# Reading a nanobody interface with a SnoaL-like protein

Our target is a bacterial SnoaL-like domain-containing protein. The site we are looking at draws on helix, strand and loop, and it mixes aromatic and aliphatic side chains with acidic and other polar ones.

Here is the target: MTIRLPDAIAAYFAADKNGDEQALCECFTQDAVVVDEGNTYTGKSAIRNWMAHASKQYSYTVEPFAISDVGGRTVVTSHLVGDFPGSPLNLRYAFVLRKGKIAELEIAP

And here is the starting binder, a nanobody: QLQLVESGGGLVQAGGSMRLSCAASRNVGRVAVGWHRQAPGKQRELVAKIVFGLRTYADSVKGRFTISRDNTKNTVYLQMNSLKVEDTAVYYCAAALSHDGPPYWGQGTQVTVSS

Structure prediction before any mutation:
């Protein structure tokens, strides 16, 4: 990783890269909300289930390459390369942080 | 091991709307899923595809059809508006679980648009 990320966000991408589901879950607040593919996952239980499934369909890497503030959200753009149809593609990760943890995350093209 | 079942097809007048559903036998979140169609005497063609939230449409349906997914119901939808007679076809749901393997196909649902 060649760009500087806030600690909570860096921990998210590191845990995701290592497949460390416990560390990944700990990046979130208790009542956090994830929106992925237009679907909403609210709270620890739903997010843990989302994490467990989301990483299993394809083999791919995620490389953050840009960061900006947009409307009070920290938006990290990442380059995804892997064995999914339509690879490669970029995804935007829009984070809201609260007390050093992720309170909201939206992942979208 | 993945089963896909299409539903929602039928007869509709031109200008009408119809929603197709593709029920998957297991969670297909982050799986590339698409709708294809085959009109009589024609080759099967891609209509719409969704992967990681990125939606792709055939030029002939852009602005009229919308693909979406509800991962809590293991279901992918095709909303078809402003239907035309040339949209008449058997519509198939397909899912690609691996880059190199053949896709899994449903059995298809007939859509007939009358003038």
């Amino acid at each position: 990783m060649t760009i500087r990320l806030p600690d909570a966000i860096a921990a998210y991408f590191a845990a995701d890269k290592n497949g460390d589901e416990q560390a990944l879950c700990e990046c979130f607040t208790q009542d956090a909300v994830v929106v992925d593919e237009g679907n909403t996952y609210t709270g620890k239980s739903a997010i843990r289930n989302w994490m467990a499934h989301a990483s299993k369909q394809y083999s791919y890497t995620v490389e953050p390459f840009a960061i900006s503030d947009v409307g009070g959200r920290t938006v990290v753009t990442s380059h995804l390369v892997g064995d999914f149809p339509g690879s490669p593609l970029n995804l935007r990760y829009a984070f809201v942080l609260r007390k050093g943890k992720i309170a909201e995350l939206e992942i979208a093209p | 091991q993945l089963q896909l079942v299409e539903s929602g097809g039928g007869l509709v007048q031109a200008g009408g709307s119809m929603r197709l559903s593709c029920a998957a036998s297991r969670n297909v979140g982050r799986v590339a899923v698409g709708w294809h169609r085959q009109a009589p005497g024609k080759q099967r063609e891609l209509v719409a595809k969704i992967v990681f939230g990125l939606r792709t449409y055939a030029d002939s349906v852009k602005g009229r059809f919308t693909i979406s997914r509800d991962n809590t119901k293991n279901t992918v939808y095709l909303q078809m508006n402003s239907l035309k007679v040339e949209d008449t076809a058997v519509y198939y749901c397909a899912a690609a679980l691996s880059h190199d393997g053949p896709p899994y196909w449903g059995q298809g649902t007939q859509v007939t648009v009358s003038s």

Numbering runs sequentially along each chain and follows no antibody scheme. All the structures and binding effects we discuss are computed, and none is measured at the bench.

Let's get our bearings. In the binder's CDR1 loop, Arg30 forms a salt bridge with target Asp36. In CDR2, Phe52 rests in a hydrophobic patch. CDR3 meets target Tyr58 and Asp83, while framework residues Arg69 and Asn71 engage target Glu37. Each variant is built on the best design so far, the current lead, and judged against it.

## Contacts along the three loops

We begin with p.Gly53Gln in CDR2, which is predicted to bind much more weakly. Binder Gly53 only grazes target Glu37 and Pro109, and the glutamine variant cannot be placed reliably. Glycine has no side chain and permits unusual backbone angles, so we might infer that the loop needs its small size or its flexibility. We keep the starting design.

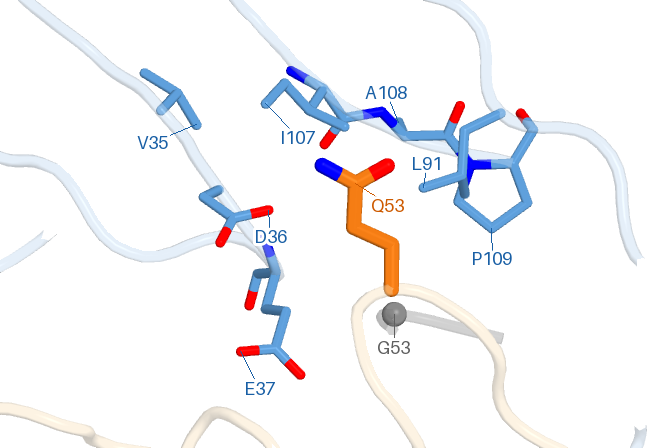
Here p.Gly53Gln is laid onto the earlier pose near target Glu37 and Pro109, with the old residue gray, the new one orange and target residues blue. Throughout, dashed lines are the polar contacts of just the one model drawn; only those that persist from model to model count as bonds in the text.

Next come p.Asn27Ser and p.Arg30Lys, together in CDR1, and the pair is computed to be strongly unfavorable. Binder Asn27 hydrogen-bonds to target His53, and binder Arg30 reaches both Asp36 and Tyr60 of the target. Serine is shorter than asparagine, and lysine lacks arginine's broad, flat array of hydrogen-bond donors. Either could matter, but without a trustworthy pose we cannot say which contacts survive.

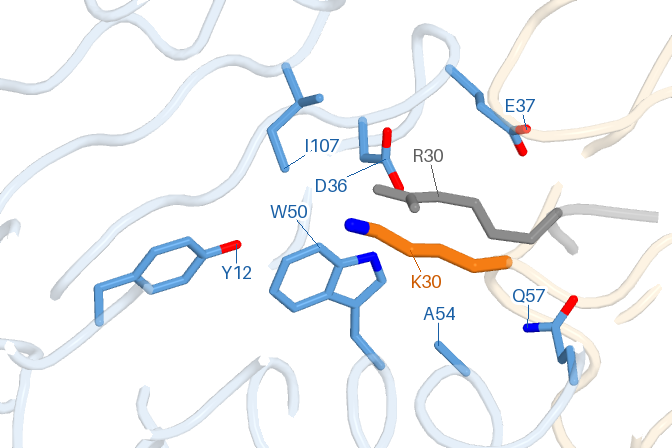
The p.Arg30Lys mutation is shown with target Asp36, Glu37, Ala54 and Gln57.

In CDR3, p.Leu97Glu is predicted to bind far more weakly. Binder Leu97 lies at the fringe of target Gln57 and Tyr58, and the variant's placement is uncertain. Such light contact doesn't explain so large an effect.

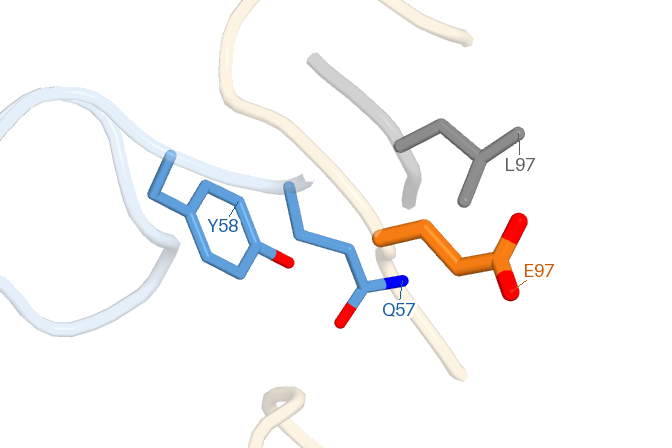
Target Gln57 and Tyr58 appear alongside p.Leu97Glu.

Back in CDR1, p.Gly29His is predicted to bind more tightly, and it becomes the current lead. The glycine's backbone hydrogen bond to target His53 gives way to histidine packing against that residue. Elsewhere, binder Leu97 gains packing and a backbone hydrogen bond with target Gln57, while binder Asn27 loses its hydrogen bond to target His53 and binder Arg30 loses contact with target Ala54. The gains apparently outweigh the losses, perhaps because a ring covers the target's helix better than glycine can.

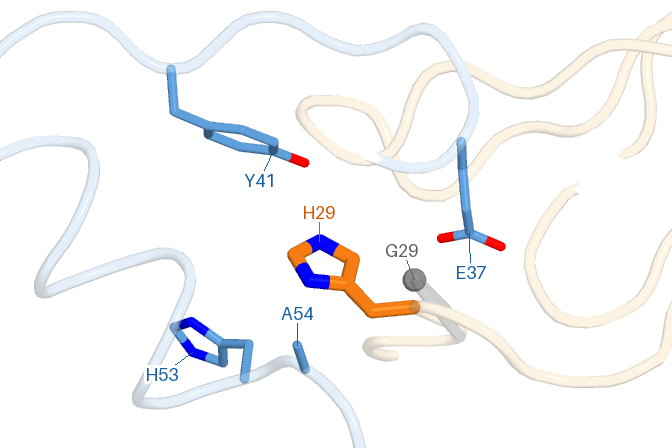
We see p.Gly29His with target Glu37, Tyr41, His53 and Ala54.

## The target's Asp83 loop and the binder's CDR2

Now take p.His99Ile in CDR3, computed to be highly unfavorable. Binder His99 lies against target Asp83 and Phe84, and its backbone hydrogen-bonds to that of Asp83. No dependable pose emerges with isoleucine. A hydrophobic side chain that branches close to the backbone may suit this polar pairing poorly.

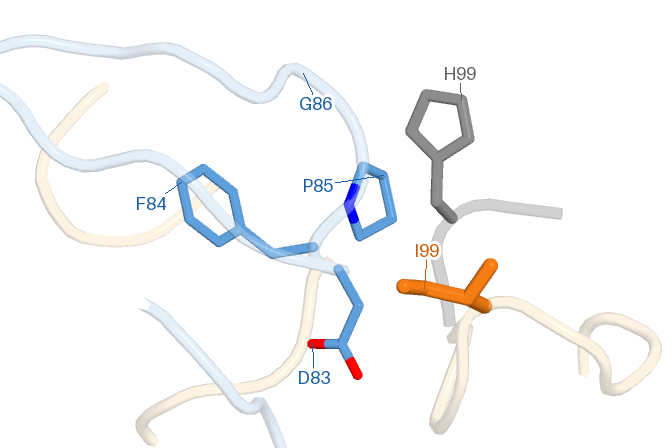
The p.His99Ile variant is overlaid on the earlier pose beside target Asp83, Phe84 and Pro85.

With p.Gly53Ser, the nanobody is predicted to bind much more weakly. Glycine's glancing approach to target Glu37 and Pro109 gives way to an unresolved arrangement. Serine is small, so this suggests that even a modest side chain is too much at this point in CDR2.

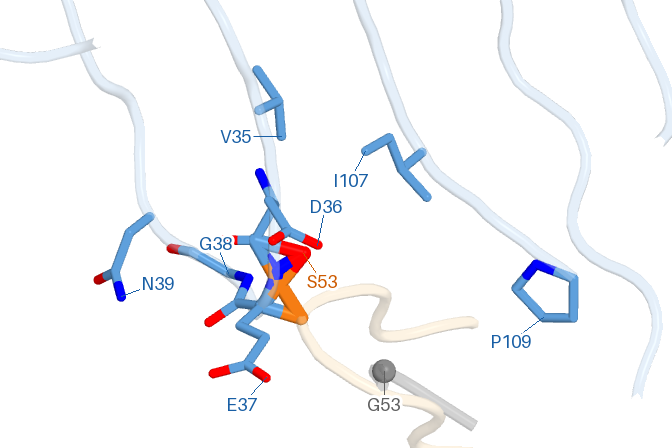
This view shows p.Gly53Ser with target Asp36, Glu37 and Pro109.

Combining p.Phe52Thr with p.Gly53Lys is computed to be very unfavorable. Binder Phe52 nestles among target Tyr58, Tyr60, Leu80, Phe84, Leu89 and Leu91, a space threonine would hardly fill. But the variant has no reliable pose and also replaces the sensitive glycine, so we cannot isolate the cost of losing the ring.

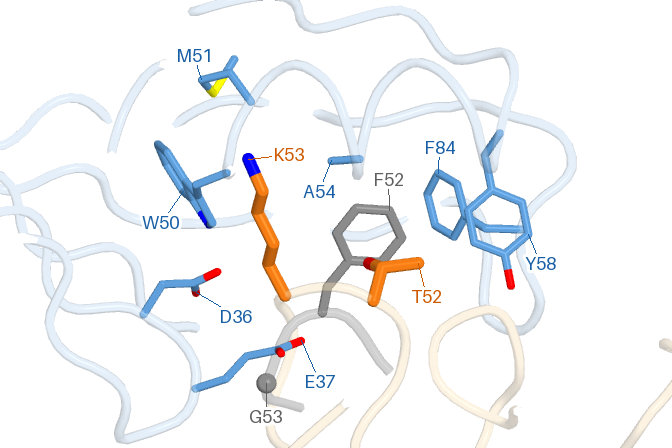
Mutations p.Phe52Thr and p.Gly53Lys are drawn with target Glu37, Trp50, Tyr58 and Phe84.

What about p.His99Lys? It is predicted to bind more tightly, and it joins His29 in the current lead. Lysine keeps the backbone pairing with target Asp83 and the packing against Asp83 and Phe84, so the contacts alone don't explain the gain. A flexible, positive side chain plausibly suits the acidic neighbor, although no salt bridge appears.

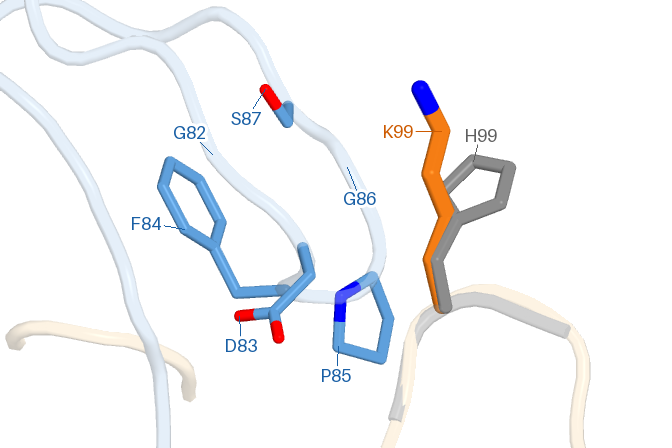
Here is p.His99Lys beside the target loop from Gly82 to Ser87.

The CDR2 pair p.Val51Tyr and p.Gly53His is predicted to bind far more weakly. Binder Val51 only brushes target Phe84, Pro85 and Leu89, much as binder Gly53 brushes target Glu37 and Pro109. With rings at both positions, the binding mode is unclear. Crowding is plausible, though losing the glycine could be enough.

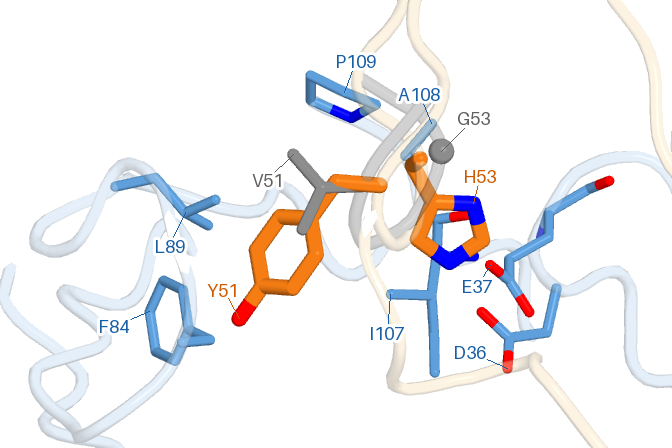
Laid onto the earlier pose, p.Val51Tyr and p.Gly53His appear with target Glu37, Phe84, Leu89 and Pro109.

Returning to CDR3, p.Lys99Val is computed to be strongly unfavorable. Lysine engages target Asp83 and Phe84, whereas the valine variant cannot be positioned with confidence. Notice that valine, like isoleucine, is nonpolar and beta-branched, which supports our suspicion that this chemistry fits badly here.

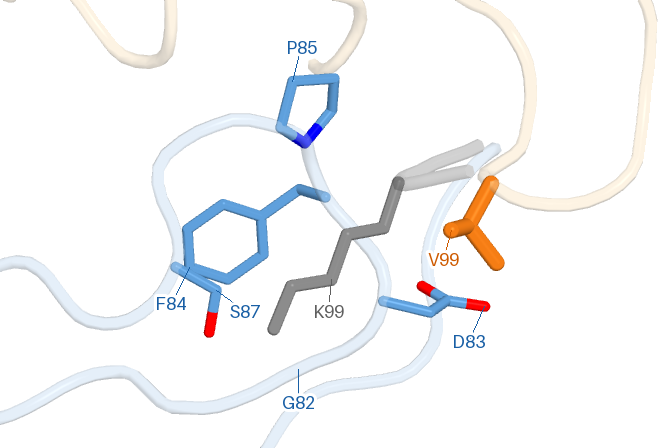
The p.Lys99Val variant is superimposed on the earlier pose near target Asp83 and Phe84.

In CDR2, p.Val51Phe is predicted to bind much more weakly. Phenylalanine does pack against target Phe84, Pro85 and Leu89, which valine scarcely reaches. But look at CDR3: binder Leu97 loses its packing and backbone hydrogen bond with target Gln57, and binder Lys99 loses contact with target Phe84. Extra bulk in one loop seems to unseat another.

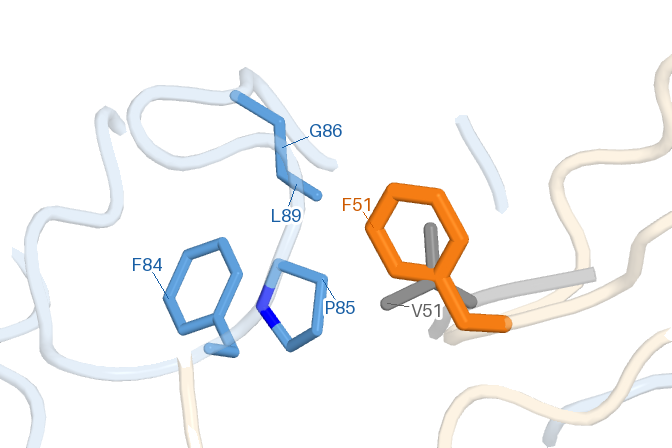
Target Phe84, Pro85 and Leu89 are shown around p.Val51Phe.

## CDR3 and the surface around target Tyr58

Together, p.Leu97Glu and p.Lys99Ile are computed to be highly unfavorable. In the current lead, these binder positions hold target Gln57 and the Asp83 loop, respectively. The variant's contacts are uncertain, but the outcome agrees with what each replacement does separately in earlier designs.

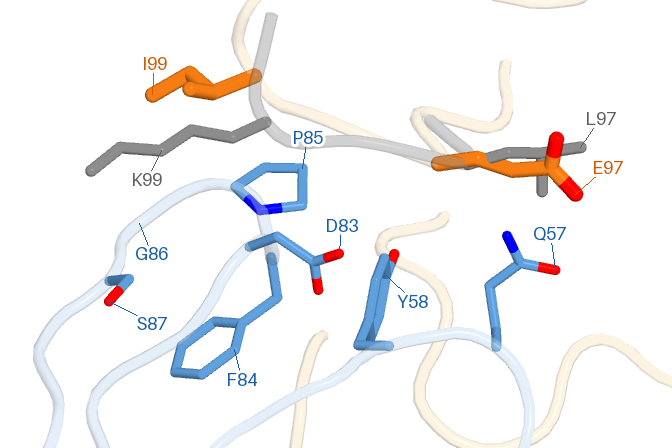
Mutations p.Leu97Glu and p.Lys99Ile are laid onto the earlier pose with target Gln57, Tyr58, Asp83 and Phe84.

A variant carrying p.His29Asn and p.Lys99Asn is predicted to bind far more weakly. Binder His29 by now leans on both His53 and Ala54 of the target, and binder Lys99 on target Asp83 and Phe84. Asparagine offers neither the ring nor the long, charged chain. We have no convincing pose, and we cannot divide the loss between the mutations.

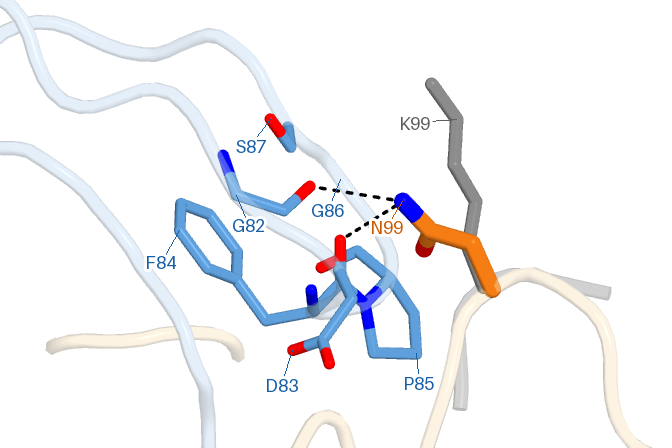
This close-up shows p.Lys99Asn with target Asp83, Phe84 and Pro85.

Next door, p.Ser98Tyr is computed to be unfavorable, though less severely. Binder Ser98 skims target Tyr58, Asp83 and Pro85, while tyrosine only skims target Gln57. The large ring seems to earn no real packing, and serine stays.

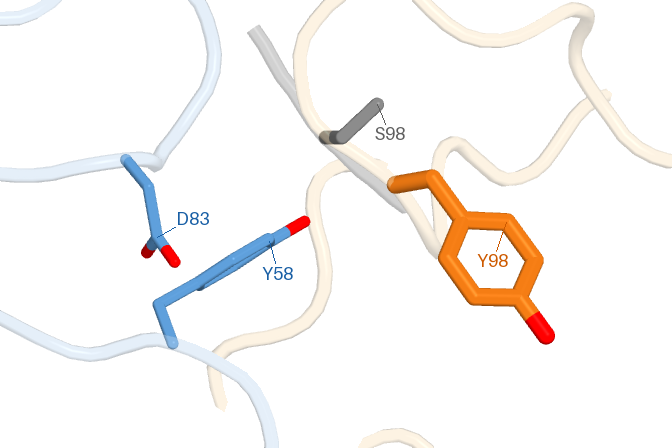
We see p.Ser98Tyr with target Tyr58 and Asp83.

Now pair p.Arg55Lys in CDR2 with p.Ala96Glu in CDR3. This variant is predicted to bind more tightly, and both mutations enter the current lead. Binder Arg55 has only marginal contact with target Glu37, and lysine makes no lasting contact. Binder Glu96 retains alanine's backbone hydrogen bond to target Tyr58 and its packing against target Pro85. These contacts leave the gain unexplained, and neither mutation can take the credit alone.

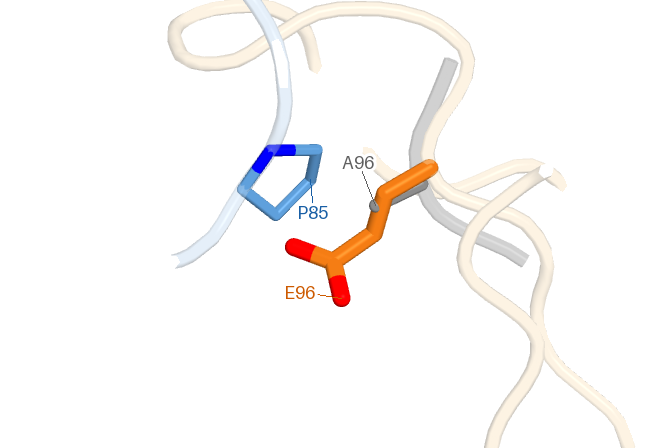
The p.Ala96Glu mutation is shown next to target Pro85.

In CDR1, p.Arg30Lys with p.Ala32Ile is computed to be strongly unfavorable. Binder Lys30 keeps the salt bridge to target Asp36 and the backbone bond to Glu37, but loses arginine's hydrogen bond to target Tyr60 and its packing against Glu37. Binder Ile32 preserves alanine's backbone bond to target Tyr58 and contact with Pro85, adding packing against target Tyr58 and Phe84.

The changes spread further. Binder Val51 gains contact with target Leu89, and binder Gly53 a backbone hydrogen bond to target Glu37. That glutamate, however, loses its packing with binder Arg69 and its hydrogen bond to binder Asn71. The added contacts may not repay a disturbed polar network, though neither mutation is tested alone. We keep the current lead.

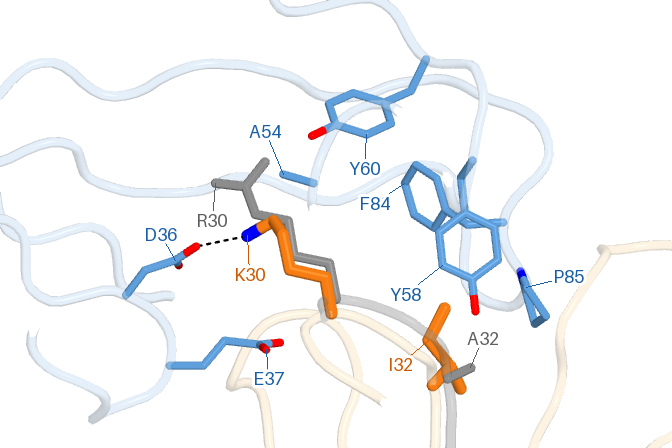
Mutations p.Arg30Lys and p.Ala32Ile appear with target Asp36, Glu37, Tyr58, Tyr60 and Phe84.

## The interface as a whole

The best design overall carries p.Gly29His, p.Arg55Lys, p.Ala96Glu and p.His99Lys, and it is predicted to bind much more tightly than the start.

Its sequence is: QLQLVESGGGLVQAGGSMRLSCAASRNVHRVAVGWHRQAPGKQRELVAKIVFGLKTYADSVKGRFTISRDNTKNTVYLQMNSLKVEDTAVYYCAAELSKDGPPYWGQGTQVTVSS

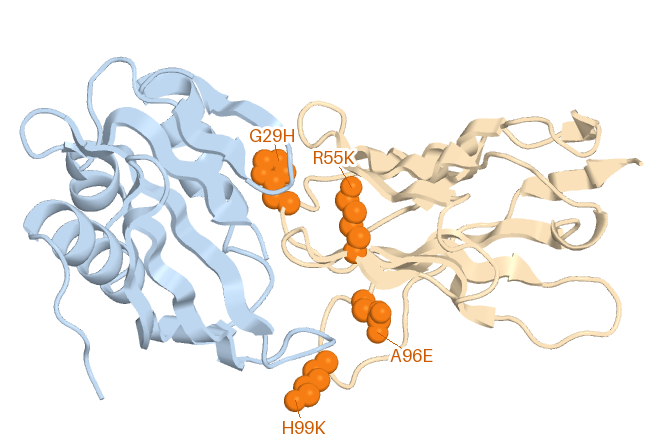
The whole final complex has the target in pale blue and the binder in pale orange, with side chains that differ from the start as orange spheres.

So what does this target want? The predictions favor a binder with an aromatic Phe52 in the hydrophobic patch and an Arg30 spanning target Asp36 and Tyr60, although both are changed only in pairs. Framework Arg69 and Asn71 support them at target Glu37, and binder positions 32 and 96 make backbone hydrogen bonds with target Tyr58.

Around that core, the predictions favor a histidine ring at binder position 29 against the helix, leucine at 97 beside target Gln57, and a long, positive lysine at 99 along the Asp83 loop. Binder Lys55 and Glu96 are favored as a pair.

They argue against replacing binder Gly53, against beta-branched hydrophobic residues at 99, against glutamate at 97, and against large rings at 51 or 98. On this surface, added packing is expected to help only when it outweighs what it disturbs elsewhere.